# A helical minibinder for photoactive yellow protein

The target is photoactive yellow protein from Roseococcus: MELIKFGNDHVDNLVSQDPARLDRLPFGAILVDRTGRVLKYNNMQAGLTGRTSGEVVGKNFFNDVAPCTKGHLFQGRFQQGVAQGSINAMFEYAFDYKMQPSKVRVHMKSTSIDEGIWIFIKRL

The starting binder has 73 residues: STEEENKKYFEEELDFIINRYKYFKDNGASKEELSKYADIASKARKFLLLYLFTEENSEELPEIEKQFVELFQ

The site centers on the target's helical stretch from Asn43 to Thr49, flanked by Arg24, Pro26 and Arg123 and by a loop carrying Tyr97 and Met99. The binder meets it with two helices. All complexes here are predicted structures, and every effect on binding is computed from them rather than measured. Each mutant is built from, and compared with, the best design so far, called the incumbent.

## Helix 1, from the target's Pro26 to Met99

Y9W+Y23D+K36R is expected to be a much weaker binder. In the starting design, the binder's Tyr9 lies against the target's Pro26 and Lys122 and hydrogen-bonds to the Pro26 backbone. Binder Tyr23 touches target Met99, and binder Lys36 forms a salt bridge with target Glu55. The mutant cannot be placed reliably, so its contacts and the responsible substitution are unknown.

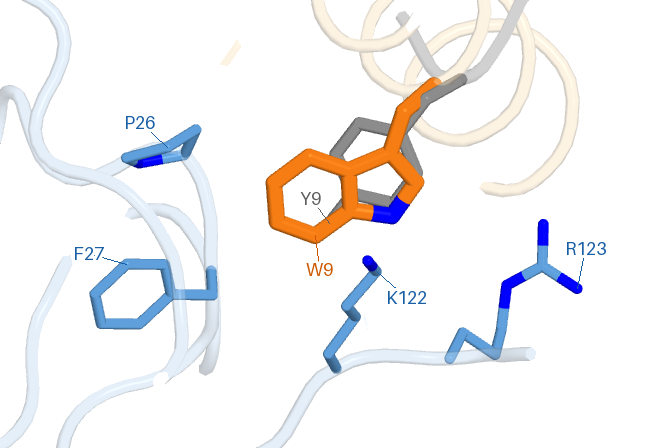
Y9W beside target Pro26, Phe27, Lys122 and Arg123, with the old side chain gray, the new one orange and target residues blue. The close-ups each come from a single predicted structure, whose polar contacts are dashed; only those that persist from model to model count as bonds in the text.

With Y9F+I40A, computed binding drops sharply. Phenylalanine keeps the ring of the binder's Tyr9 but lacks its hydroxyl, while alanine shortens Ile40, which rested on the target's Ala46 and Thr52. Either loss could matter, and the pose is too uncertain to separate them.

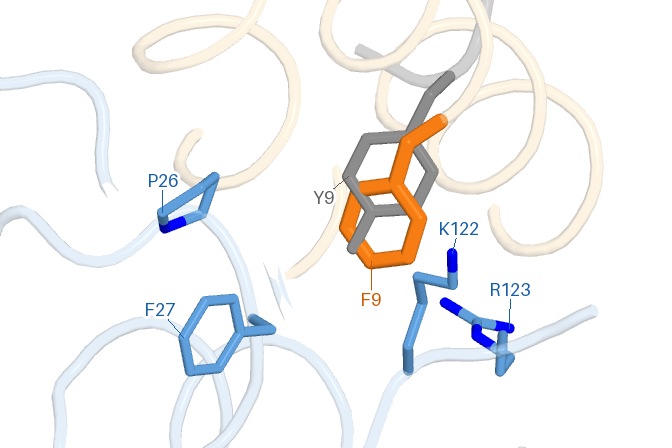
Y9F with target Pro26, Phe27, Lys122 and Arg123.

Y9L+Y23D brings a large predicted loss, again without a dependable pose. Leucine offers no side-chain hydrogen bond to the target's Pro26, and aspartate puts a charge where a ring met the target's greasy Met99.

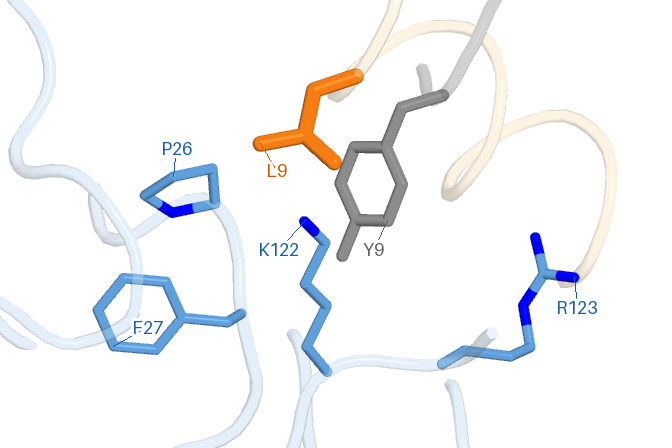
Y9L near target Pro26, Phe27, Lys122 and Arg123.

F16M+Y23M is expected to hurt badly. The binder's Phe16 sat among the target's Leu48, Tyr97 and Arg123. Methionine is hydrophobic too, but flexible chains may replace these flat rings poorly. No trustworthy complex emerges to check that idea.

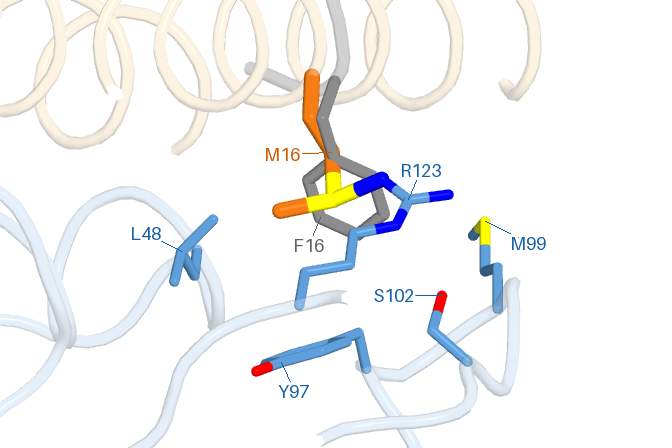
F16M among target Leu48, Tyr97, Met99, Ser102 and Arg123.

Y9S+Y23R is expected to reduce affinity greatly, and its placement is unresolved. Serine has a hydroxyl but is probably too short to reach the target's Pro26 as tyrosine did. The arginine introduced beside target Met99 may also contribute.

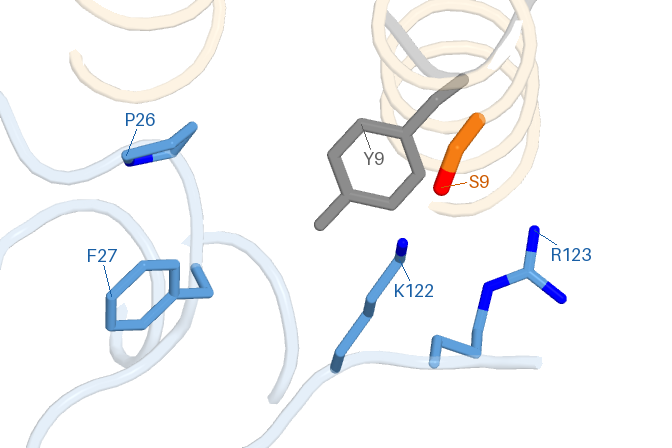
Y9S with target Pro26, Phe27, Lys122 and Arg123.

N19K gives a predicted gain. Both asparagine and lysine only graze the target's Met99, and the binder's Glu13 loses its contact with target Met44, so the contacts do not explain the result. Lysine does favor helices more than asparagine, which might steady helix 1. This mutant becomes the incumbent.

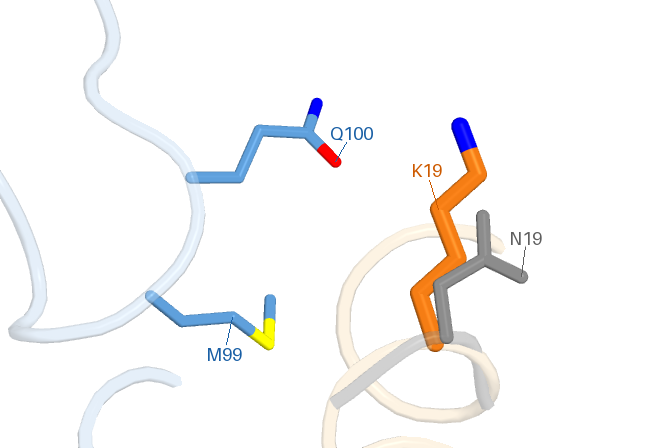
N19K beside target Met99 and Gln100.

## The center of the site and helix 2

Computed binding falls steeply for R20V+A44M. The binder's Arg20 hydrogen-bonded to the backbone of target Leu48 and Tyr97, which a valine side chain cannot do. The binder's small Ala44 already touched the target's Met44, so a methionine might crowd that spot. Without a reliable pose, both explanations remain guesses.

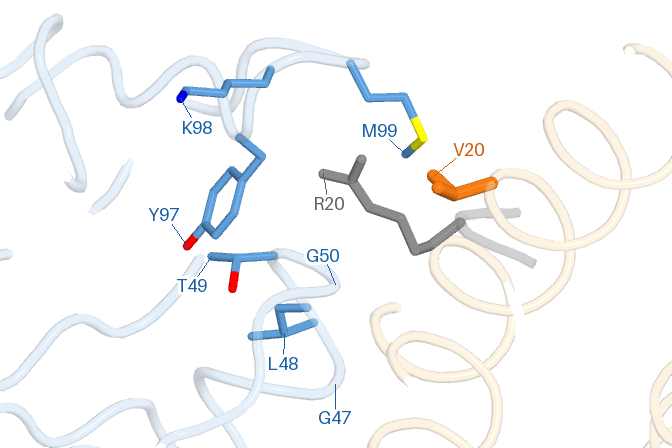
R20V laid onto the earlier design's pose, near target Leu48, Thr49, Tyr97 and Met99.

F47Y+L48F+Y51E is expected to be a far weaker binder. The binder's Phe47 lay against target Met1, Arg24, Leu25 and Pro26, whereas Tyr47 meets Asp23 and Asn43 instead. Binder Phe48 adds target Pro26 to its Met44 contact, and Glu51 gains a salt bridge with target Arg24. Elsewhere, some contacts form, but binder Phe24 and Lys43 leave target Gly50 and Asn43. The larger side chains at 47 and 48 may disturb how the helices sit.

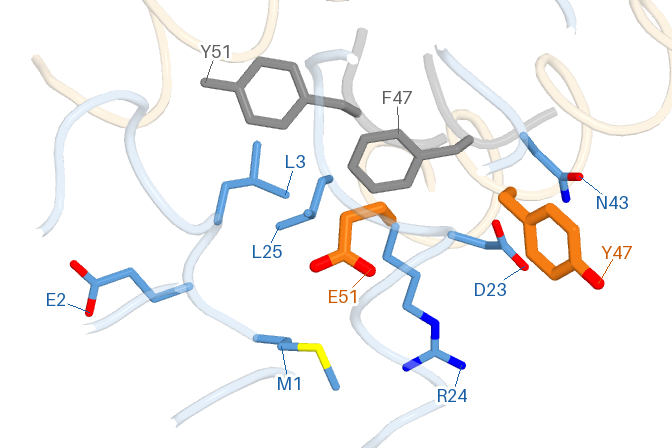
F47Y and Y51E with target Met1, Leu3, Asp23, Arg24, Leu25 and Asn43.

A large predicted loss follows E13P+I40E, which has no credible pose. Proline removes the salt bridge from binder Glu13 to target Arg123 and tends to break helices. Glutamate at 40 brings a charge to the uncharged patch at the target's Ala46 and Thr52.

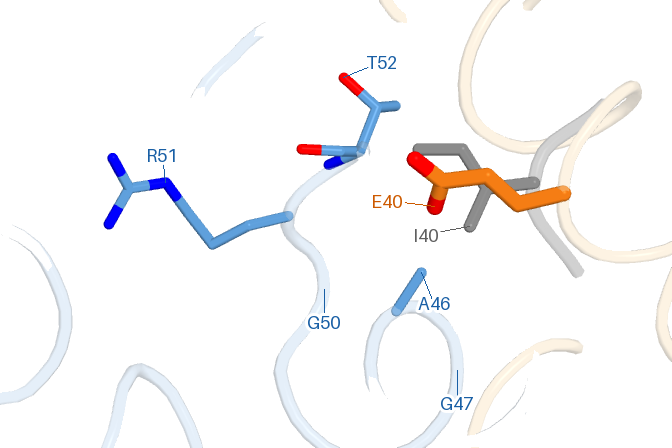
I40E facing target Ala46, Gly47, Gly50, Arg51 and Thr52.

E13D+K43Y is expected to hurt severely. Aspartate keeps the charge of the binder's Glu13 but may fall short of target Arg123, while tyrosine puts a bulky ring where binder Lys43 touched target Asn43. The complex is too uncertain to assign blame.

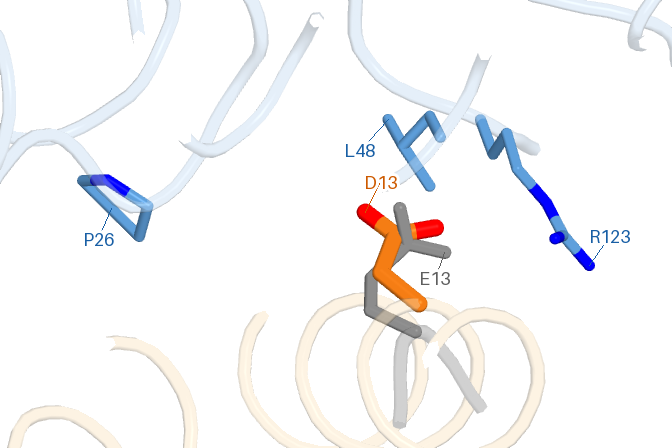
E13D near target Pro26, Leu48 and Arg123.

F47A+L48V is expected to enhance affinity. Binder Ala47 keeps only Arg24 of the old ring's target partners, and Val48 still touches target Met44. Although binder Phe10 leaves target Leu3, the binder's Glu13, Leu50 and Tyr51 now reach target Met44, Arg24 and Pro26, respectively. Removing bulk may let helix 2 settle more comfortably. Both substitutions are carried forward.

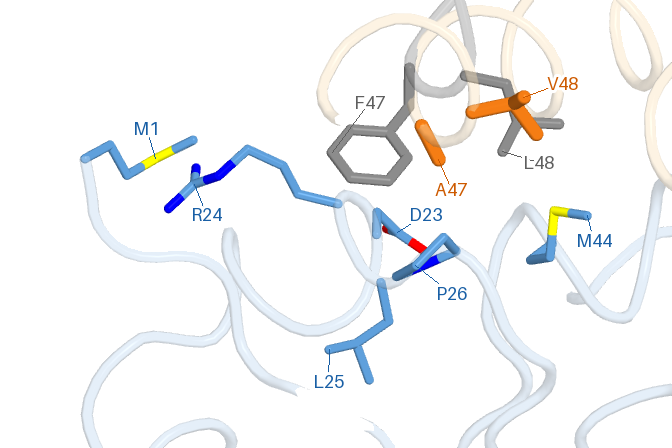
F47A and L48V beside target Arg24, Leu25, Pro26 and Met44.

Computed binding goes up with V48L+Y51G, the new incumbent. The restored binder Leu48 reaches target Pro26 as well as Met44. Gly51 barely brushes the target, giving up the tyrosine's contacts with Leu3 and Pro26 and its hydrogen bond to the Ile4 backbone, but binder Leu52 now meets Pro26. The leucines may cover the proline better with the ring gone, though neither substitution is tested alone.

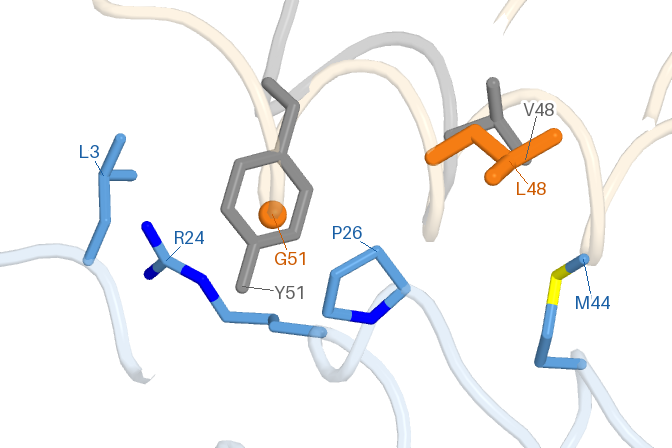
Y51G and V48L near target Leu3, Arg24, Pro26 and Met44, with the old binder laid onto the new pose.

## Helix 1 and the surface around the target's Gly50

Y23Q leaves computed binding essentially unchanged, and the incumbent stays. Glutamine touches the target's Met99 as tyrosine did, and binder Ile17 picks up target Gly47. Position 23 apparently needs no ring, which hints that the earlier losses involving it owe much to the accompanying substitutions.

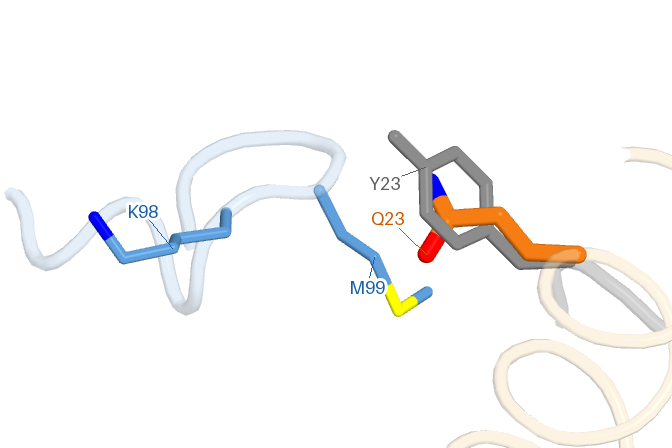
Y23Q beside target Lys98 and Met99.

Y9R alone produces a large predicted loss. Arginine makes no lasting contact with the target, forfeiting the hydrogen bond to Pro26 and the packing against Pro26 and Lys122. Farther away, binder Phe24 leaves target Gly50, and binder Tyr37 loses its hydrogen bond to the target's Gly47 backbone. Every replacement at position 9 has accompanied a large loss, suggesting that tyrosine's combination of ring, reach and hydroxyl helps seat the whole binder.

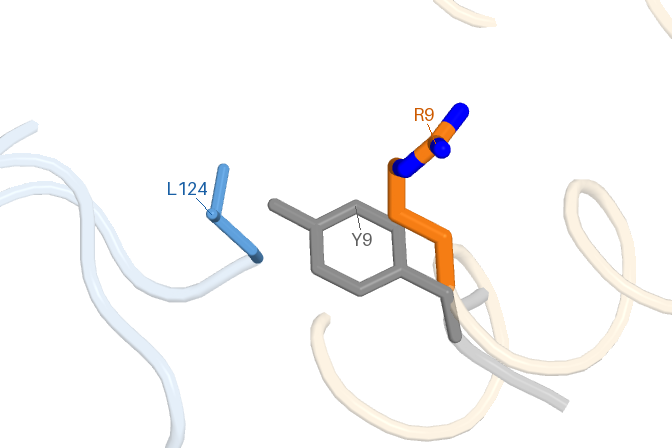
Y9R near target Leu124, with the old binder laid onto the new pose.

R20M+F24Y is expected to reduce affinity drastically. In the incumbent, binder Arg20 hydrogen-bonds to the backbone of target Leu48, Thr49 and Tyr97, and binder Phe24 rests on target Gly50. Methionine cannot donate those bonds, and tyrosine adds a hydroxyl that must find room. No convincing pose results.

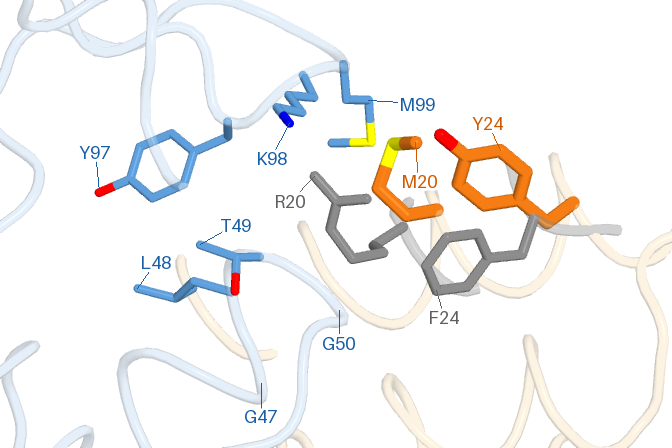
R20M and F24Y laid onto the earlier design's pose, near target Leu48, Thr49, Gly50, Tyr97 and Met99.

N27K+I40V+L50E is expected to be a stronger binder and takes over as incumbent. Binder Val40 keeps target Ala46 and Thr52 and adds Gly47 and Gly50, suggesting a closer fit to this flat patch. Binder Glu50 turns a packing contact with target Arg24 into a salt bridge, while position 27 has no consistent contact before or after. Binder Phe24 shifts from target Gly50 to Lys98, and Ile17 gains target Gly47 and Leu48. The credit belongs to the three substitutions together.

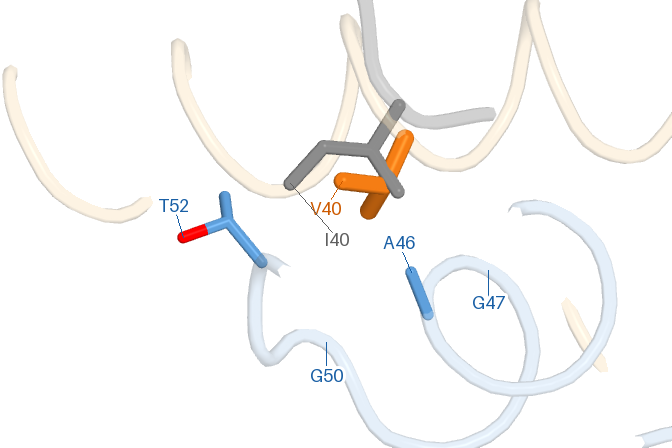
I40V facing target Ala46, Gly47, Gly50 and Thr52.

With R20M alone, computed binding goes down. Binder Met20 touches target Gly47, Gly50 and Met99, but the arginine's hydrogen bonds to Leu48, Thr49 and Tyr97 disappear. New contacts from binder Phe16 to target Gln100 and from binder Ala47 to target Arg24 do not compensate. Hydrophobic packing seems unable to replace these backbone bonds, consistent with the other mutants lacking Arg20.

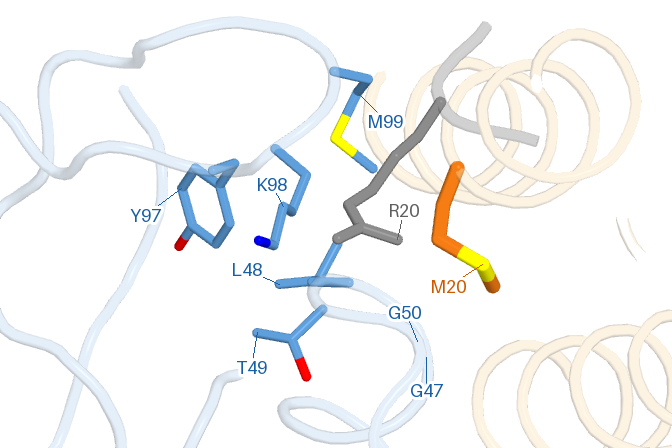
R20M among target Gly47, Leu48, Thr49, Gly50, Tyr97 and Met99.

## The whole interface

The best design is N19K+N27K+I40V+F47A+L50E+Y51G, with Leu48 back as it began. Its interface is predicted with confidence, and it is expected to be a much stronger binder than the starting design.

Its sequence is: STEEENKKYFEEELDFIIKRYKYFKDKGASKEELSKYADVASKARKALLEGLFTEENSEELPEIEKQFVELFQ

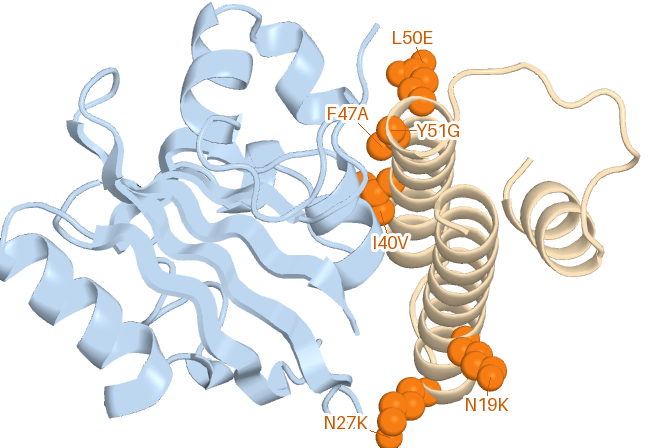
The final complex, with the target pale blue, the binder pale orange and side chains that differ from the start as orange spheres.

On the binder's helix 1, the predictions favor side chains that hydrogen-bond to the target's backbone: tyrosine at 9 for Pro26, and arginine at 20 for Leu48, Thr49 and Tyr97. Single substitutions support both. Binder Glu13, paired with target Arg123, and Phe16, against target Leu48 and Tyr97, also look worth keeping, though they change only in combinations. Position 23 accepts glutamine as well as tyrosine.

On helix 2, the predictions favor modest bulk: valine at 40 over the target's Ala46 and Gly50, alanine at 44 against Met44, small residues at 47 and 51, and leucines at 48 and 52 on Pro26. Binder Lys36 and Glu50 complement target Glu55 and Arg24. These preferences rest on combined substitutions or unchanged contacts, so they are less certain.

The predictions argue against replacing the binder's Tyr9 or Arg20 and, more tentatively, against shortening Glu13 or putting proline there, placing alanine or a charge at 40, and adding bulk at 44, 47 or 48.